Mutating a nanobody against an HxlR family regulator

The starting design is a 126-residue nanobody that takes up no reliable modelled position on its target, a DNA-binding HxlR family transcriptional regulator from Methanococcus maripaludis. All structures and effects on binding here come from computation, not experiment.

Target sequence: MILKLINKKHVKEILYLLNSADELYFAEICKNIPEAHNGSINRTLQELYDFKMVSKREEGTTKLSKTFYSISILGMESLKFYELEEKLEEKYCTNGPII

Starting nanobody: QVQLVESGGGLVQAGGSLRLSCAVSGRSVFGLNMGWFRQAPGKEREFVATINAIRSKTLYADSVKGRFTISRDTAKNMVFLQMNSLKIEDTALYYCAVLIYAISPDRAYPSDANYWGQGTQVTVSS

Folding the sequences together gives this model.
């Protein structure tokens, strides 16, 4: 479950982005991942929220309110999978390009 | 929530070396884009070095390239700036910063920082 989710498109970028701030609203997230369609980012954020890797907070009660996202403890701990991947590739994969 | 505390500054003779440390709390340094900036009296805060969260790619200002090295230690949750062959023009207040995800491929700007430390003074004498 966790490995499947964190391997989906844009999840790595979203988690790192949210980890660099206390919270970001939806438009800020989209601005920082310009290669992704806003609808794709929205669906990915919903999956992360449902899995409890991100939290969300709404300001106000109107349709013009902003939804703010933040990384959860589970989201922060999940970054360790990316760290392990980097360590293993660096240590044992001597002929790959640097990505 | 995120706090940065720099240390390791001081007075050093030209040609000498110093190692700056940045202790990070509230987040693991592994998942952060981190940087060092400096501000000399009467000048704007300028980029010195960055280390990317992904693959630890580093970037340096031209003025420090080959002399300074940024690194991180995830076990200690610290970022370092090793400064060798120091010059008088390196005299400045040095700041550790947490940066946004999307920074320029060739430099960073102070507007890219989400969090700043209070700074540590480096003074290079002749």

Numbering runs sequentially along each chain, not by an antibody scheme. Every mutation is in the nanobody, and each step is made on, and compared with, the best design so far.

1. Phe30Tyr in CDR1 and Tyr115Trp in CDR3 are predicted to strengthen binding, and both are kept. The nanobody now has a defined position. Its Tyr30 lies against the target's Tyr16, Leu79, Tyr82 and Glu83, hydrogen bonding to Tyr16 and the Glu83 backbone, while its Trp115 covers the target's Ser20, Ala21 and Asp22. Broad rings plausibly suit both patches, but their contributions cannot be separated.

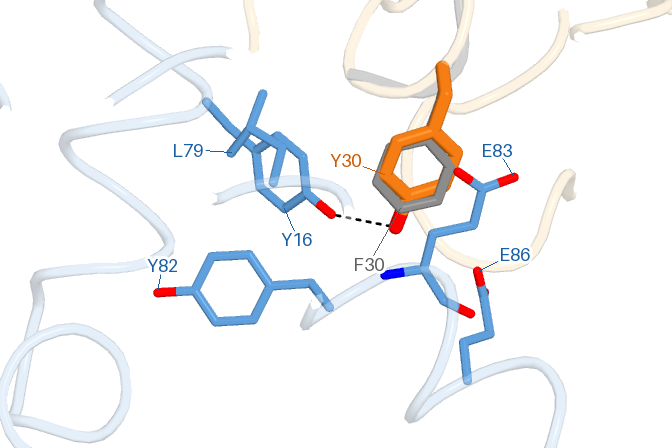
Phe30Tyr beside target Tyr16, Leu79, Tyr82, Glu83 and Glu86, with the old side chain gray, the new one orange and target residues blue. Each close-up shows one of several predicted models, with close polar atoms joined by dashes; the discussion ignores those that don't recur across predictions.

2. Ile103Ser in CDR3 leaves predicted binding about the same and is not kept. Neither side chain makes a lasting contact with the target, which may explain the indifference, although a few contacts elsewhere disappear.

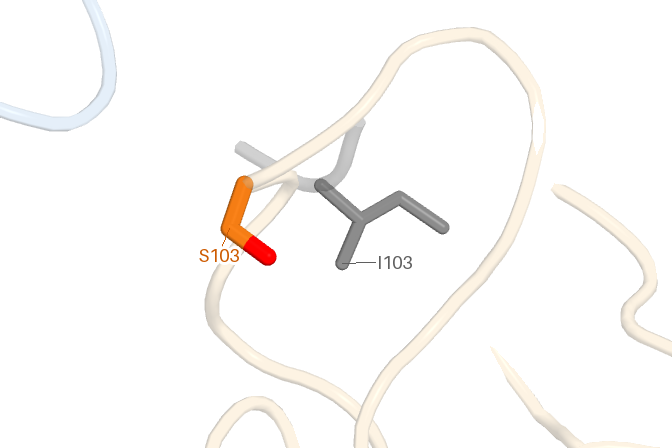
Ile103Ser, with the old nanobody laid onto the new pose and no target residue close enough to draw.

3. Ile54Tyr in CDR2, with Ala102Arg and Ile103Ser in CDR3, gives a better predicted binder, and all three carry forward. The nanobody's Tyr54 rests on target Tyr16, as the isoleucine did. Its Ala102 only grazed target Asn32, and neither new CDR3 side chain holds a contact. Ring-on-ring packing may help, as may a new contact between the nanobody's Tyr30 and target Glu86, but no single mutation can be credited.

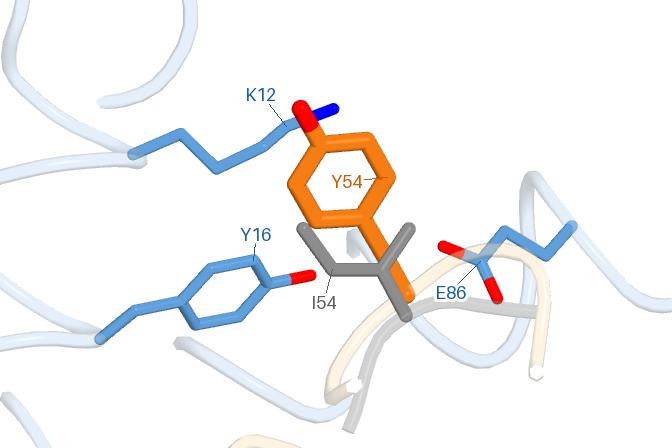
Ile54Tyr with target Lys12, Tyr16 and Glu86.

4. Arg27Tyr and Gly31Met in CDR1, with Tyr54Arg, are predicted to weaken binding greatly and are discarded. The nanobody no longer settles in one place. Its Arg27 had hydrogen bonded to the backbone of target Asn19 and Ala21 and leaned on Met76, its Gly31 backbone had bonded to Asn19, and its Tyr54 had met Tyr16. Tyrosine lacks arginine's several hydrogen-bond donors, and methionine may crowd a site that fits glycine.

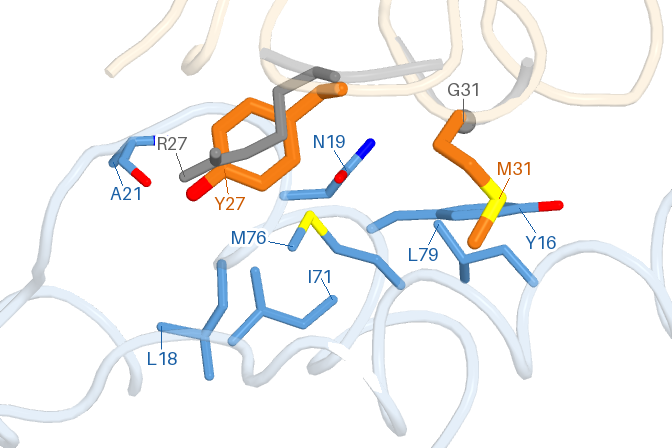
Arg27Tyr and Gly31Met laid onto the earlier design's pose, near target Tyr16, Asn19, Ala21 and Met76.

5. Arg27Asn, Leu32Ser and Tyr54Arg make a far poorer predicted binder, with no dependable placement, and are dropped. Asparagine is probably too short to reach the target backbone as arginine did. Serine offers little of the surface that the nanobody's Leu32, in CDR1, laid against target Asn19 and Ser20.

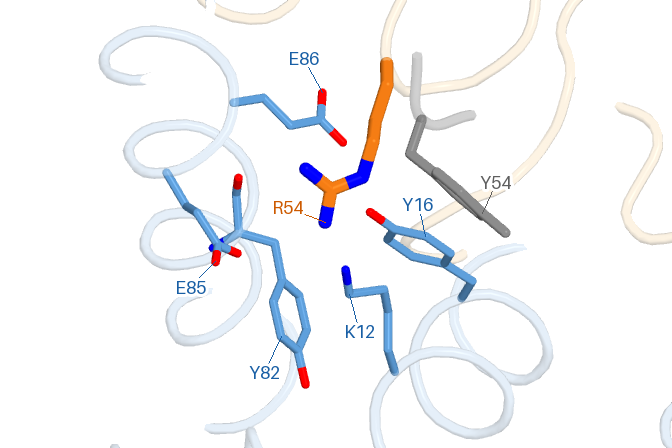
Tyr54Arg laid onto the earlier design's pose, near target Lys12, Tyr16 and Glu86.

6. With Arg27His, Leu32Ile and the CDR2 mutation Arg55Lys, predicted binding weakens sharply, and none is retained. The mutations look conservative, yet the model cannot place the complex with confidence. Histidine is shorter than arginine, and isoleucine branches nearer the backbone than leucine, so either could disturb the fit around target Asn19. The nanobody's Arg55 had only brushed target Glu86.

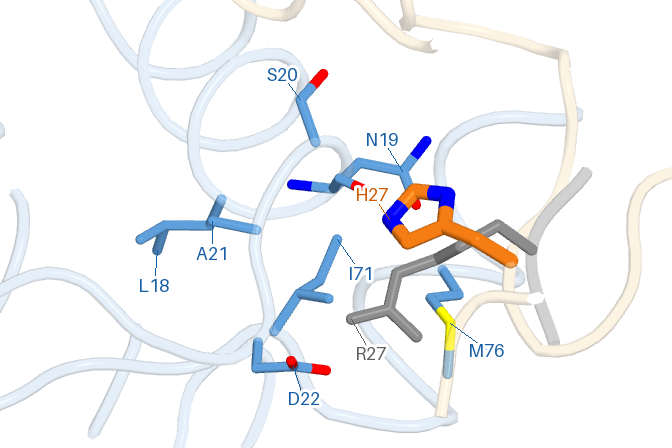
Arg27His laid onto the earlier design's pose, near target Asn19, Ala21 and Met76.

7. Tyr54Arg and the CDR3 mutation Leu99Phe are predicted to weaken binding severely and are set aside. Again no clear pose emerges. The nanobody's Leu99 had only skimmed target Ser20. All three variants with Arg54 fare badly, suggesting that a positive charge is a poor substitute for a ring beside target Tyr16 and Lys12, though that mutation is never tested alone.

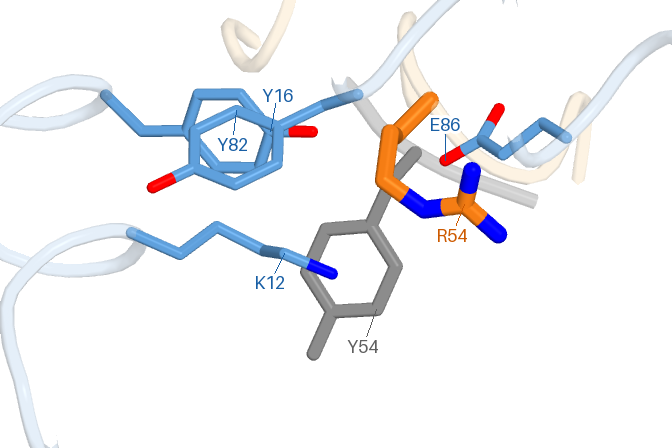
Tyr54Arg laid onto the earlier design's pose, with target Lys12, Tyr16, Tyr82 and Glu86.

8. Tyr101Phe in CDR3 makes no appreciable difference to predicted binding and is not adopted. The ring goes from grazing target Asn32 to resting against it, and the hydroxyl appears dispensable.

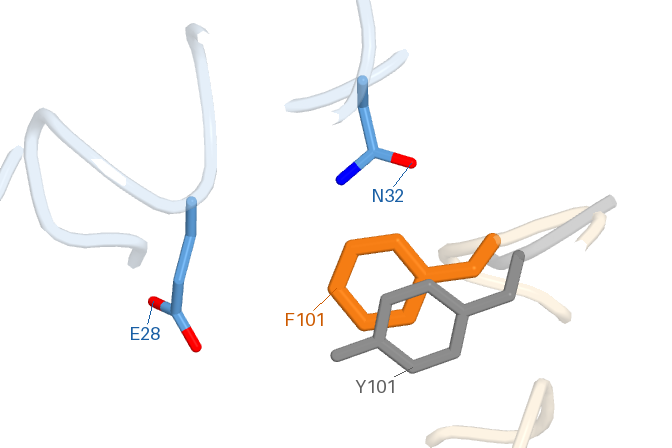
Tyr101Phe with target Glu28 and Asn32.

9. Tyr30Phe, Tyr54Phe and Trp115Tyr yield a comparable predicted binder, so the best design so far stands. The nanobody's Phe30 loses the tyrosine's hydrogen bonds but keeps most of its packing, and its Phe54 slips off target Tyr16. Its Tyr115 gives up target Ser20 and Ala21 but hydrogen bonds to Asp22. Gains may offset losses. Although two of these mutations undo step 1, the pose survives in this background.

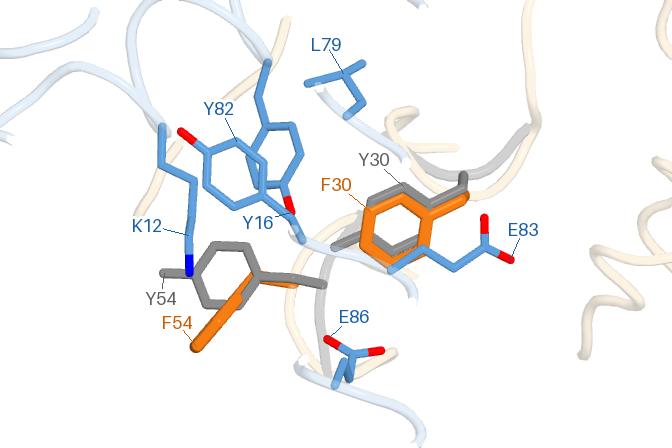
Tyr30Phe and Tyr54Phe with target Lys12, Tyr16, Tyr82, Glu83 and Glu86.

10. Ser104Ile in CDR3 is predicted to strengthen binding and is kept. The serine had no stable contact, and the isoleucine only just reaches target Pro34 and Glu35. More happens at the nanobody's Tyr101, which now packs against target Glu13 and Tyr16 and makes a backbone hydrogen bond to Ser20. The branched side chain may therefore act indirectly, by reseating the loop.

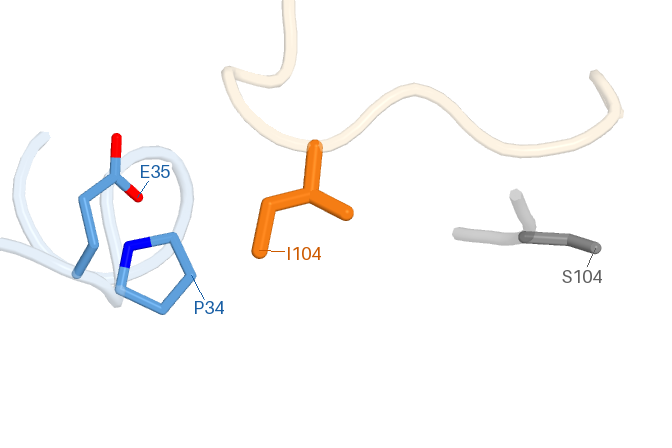
Ser104Ile near target Pro34 and Glu35, with the old nanobody laid onto the new pose.

11. Ser28Ile in CDR1, with Tyr101Phe and Asn114Gln in CDR3, produces a much poorer predicted binder and is rejected. No convincing pose remains. The nanobody's Ser28 had no regular partner, its Tyr101 lay on target Glu13, Tyr16 and Leu17, and its Asn114 bonded to the backbone of target Ser20. These contacts do not reveal which mutation is responsible.

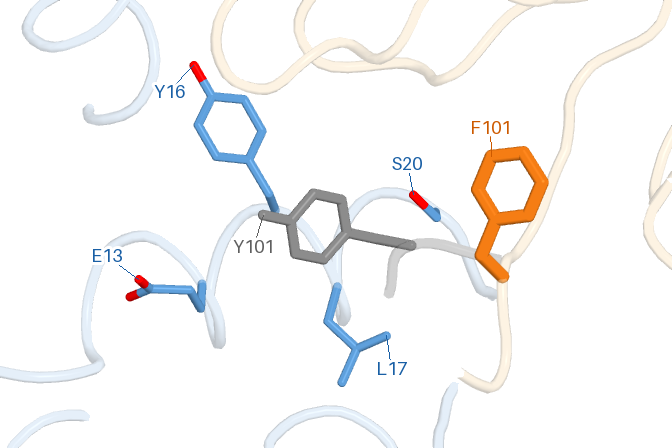
Tyr101Phe with target Glu13, Tyr16, Leu17 and Ser20.

12. Gly31Leu, Tyr101Ile and Asn114His are predicted to weaken binding greatly and go no further. The nanobody's Leu31 loses the glycine's bond to target Asn19 and presses on Tyr16 and Leu79, apparently displacing the nanobody's Tyr30 from both. Its Ile101 abandons target Glu13, Tyr16, Leu17 and Ser20, and its His114 trades a hydrogen bond for contact with target Ala21. A new salt bridge from the nanobody's Arg102 to target Glu35 evidently does not compensate.

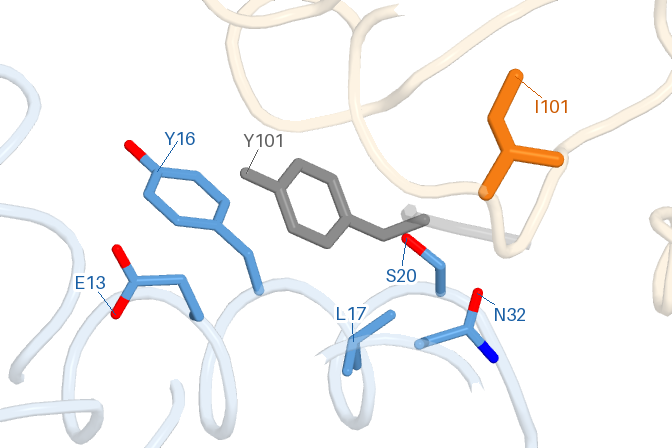
Tyr101Ile with target Glu13, Tyr16, Leu17, Ser20 and Asn32.

13. Ser56Gly in CDR2, with Tyr101Phe, Arg107Pro and Asn114Gln in CDR3, gives a better predicted binder, and all four are retained. The nanobody's Phe101 preserves the tyrosine's contacts, its Gln114 loses the bond to target Ser20, and its Ile100 gains contact with target Leu24. Positions 56 and 107 hold no target contact before or after, but glycine and proline may alter loop shape. Two of these mutations also appeared in step 11, so either Ser28Ile did the damage there or the other two mutations here compensate.

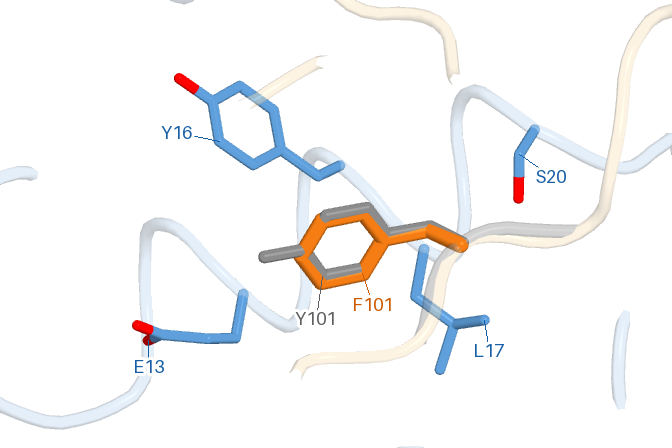
Tyr101Phe beside target Glu13, Tyr16, Leu17 and Ser20.

14. Tyr30Arg, Leu32Met, Ala53Ser and Ile104Leu bring a steep drop in predicted binding and are discarded. The nanobody's position becomes uncertain. Losing its Tyr30 ring, which touched target Tyr16, Tyr82, Glu83 and Glu86, is a plausible cause. However, its Leu32 also sat on target Asn19 and its Ala53, in CDR2, on Tyr16, while its Ile104 merely brushed Pro34.

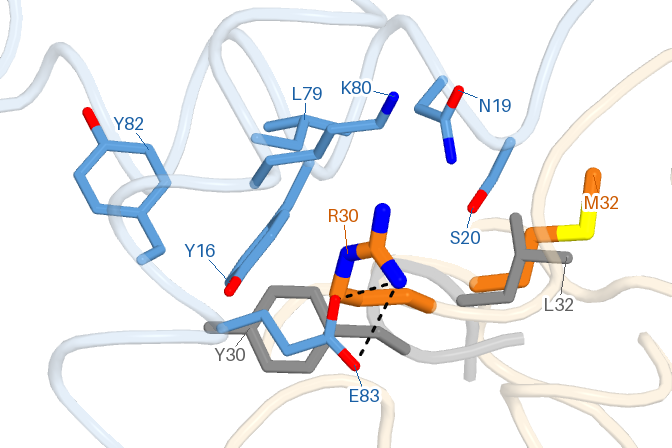
Tyr30Arg and Leu32Met with target Tyr16, Asn19, Tyr82 and Glu83.

15. Ser28Ile and the CDR3 mutation Ala108Pro are predicted to weaken binding and are not kept. Where the serine grazed target Asn19, the isoleucine bonds to it through its backbone and packs against target Met76, Glu77 and Lys80. Position 108 stays out of contact. Meanwhile the nanobody's Arg27 loses a hydrogen bond to target Asn19, its Ala53 leaves Tyr16, and its Ile100 leaves Leu17. The new packing may pull the nanobody away from more useful contacts.

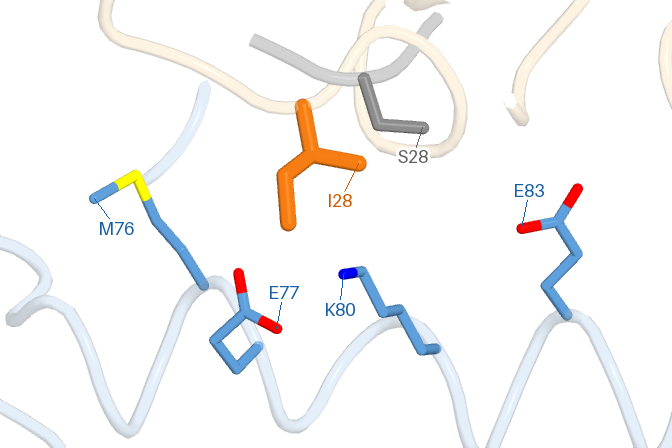
Ser28Ile with target Met76, Glu77, Lys80 and Glu83.

16. Arg27Asn, Ser28Asn, Leu32Arg and Arg102Phe make a far poorer predicted binder, lacking any settled pose, and are dropped. The first three replace residues that touched target Asn19, while the nanobody's Arg102 only skimmed Asn32. Disruption around Asn19 seems the likeliest explanation.

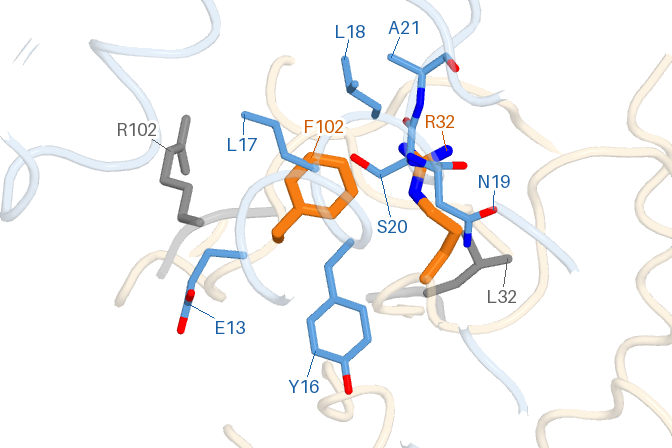
Arg102Phe and Leu32Arg laid onto the earlier design's pose, near target Glu13, Tyr16, Asn19 and Ser20.

The best design overall comes from step 13 and combines the mutations of steps 1, 3, 10 and 13. It is a far better predicted binder than the start, with a confidently modelled interface.

Final nanobody: QVQLVESGGGLVQAGGSLRLSCAVSGRSVYGLNMGWFRQAPGKEREFVATINAYRGKTLYADSVKGRFTISRDTAKNMVFLQMNSLKIEDTALYYCAVLIFRSIPDPAYPSDAQWWGQGTQVTVSS

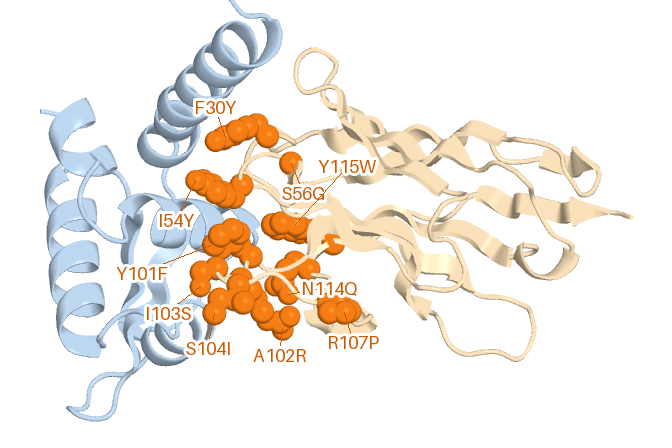
The whole final complex, with the target pale blue, the nanobody pale orange and side chains that differ from the start as orange spheres.

On this target, the predictions favor surrounding its helical Tyr16 with rings at nanobody positions 30, 54 and 101. Tyrosine and phenylalanine both seem acceptable at each. Another aromatic side chain, at position 115, covers the loop at target Asp22.

Around target Asn19, they favor the nanobody's long, hydrogen-bonding Arg27, compact Gly31 and hydrophobic Leu32. Every variant altering one of these fares much worse, although always with other mutations present.

At the edges, the model pairs the nanobody's Arg55 with target Glu89, Thr74 with Glu83, Ile100 with Leu17 and Leu24, and Ser103 with Asn32 and Glu35. Isoleucine at nanobody position 104 is the one gain traced to a single mutation.

The predictions argue against arginine at nanobody positions 30 or 54, bulk at 28 or 31, and loss of the ring at 101. Above all, they disfavor new contacts that come at the expense of those with the target's Tyr16 and Asn19.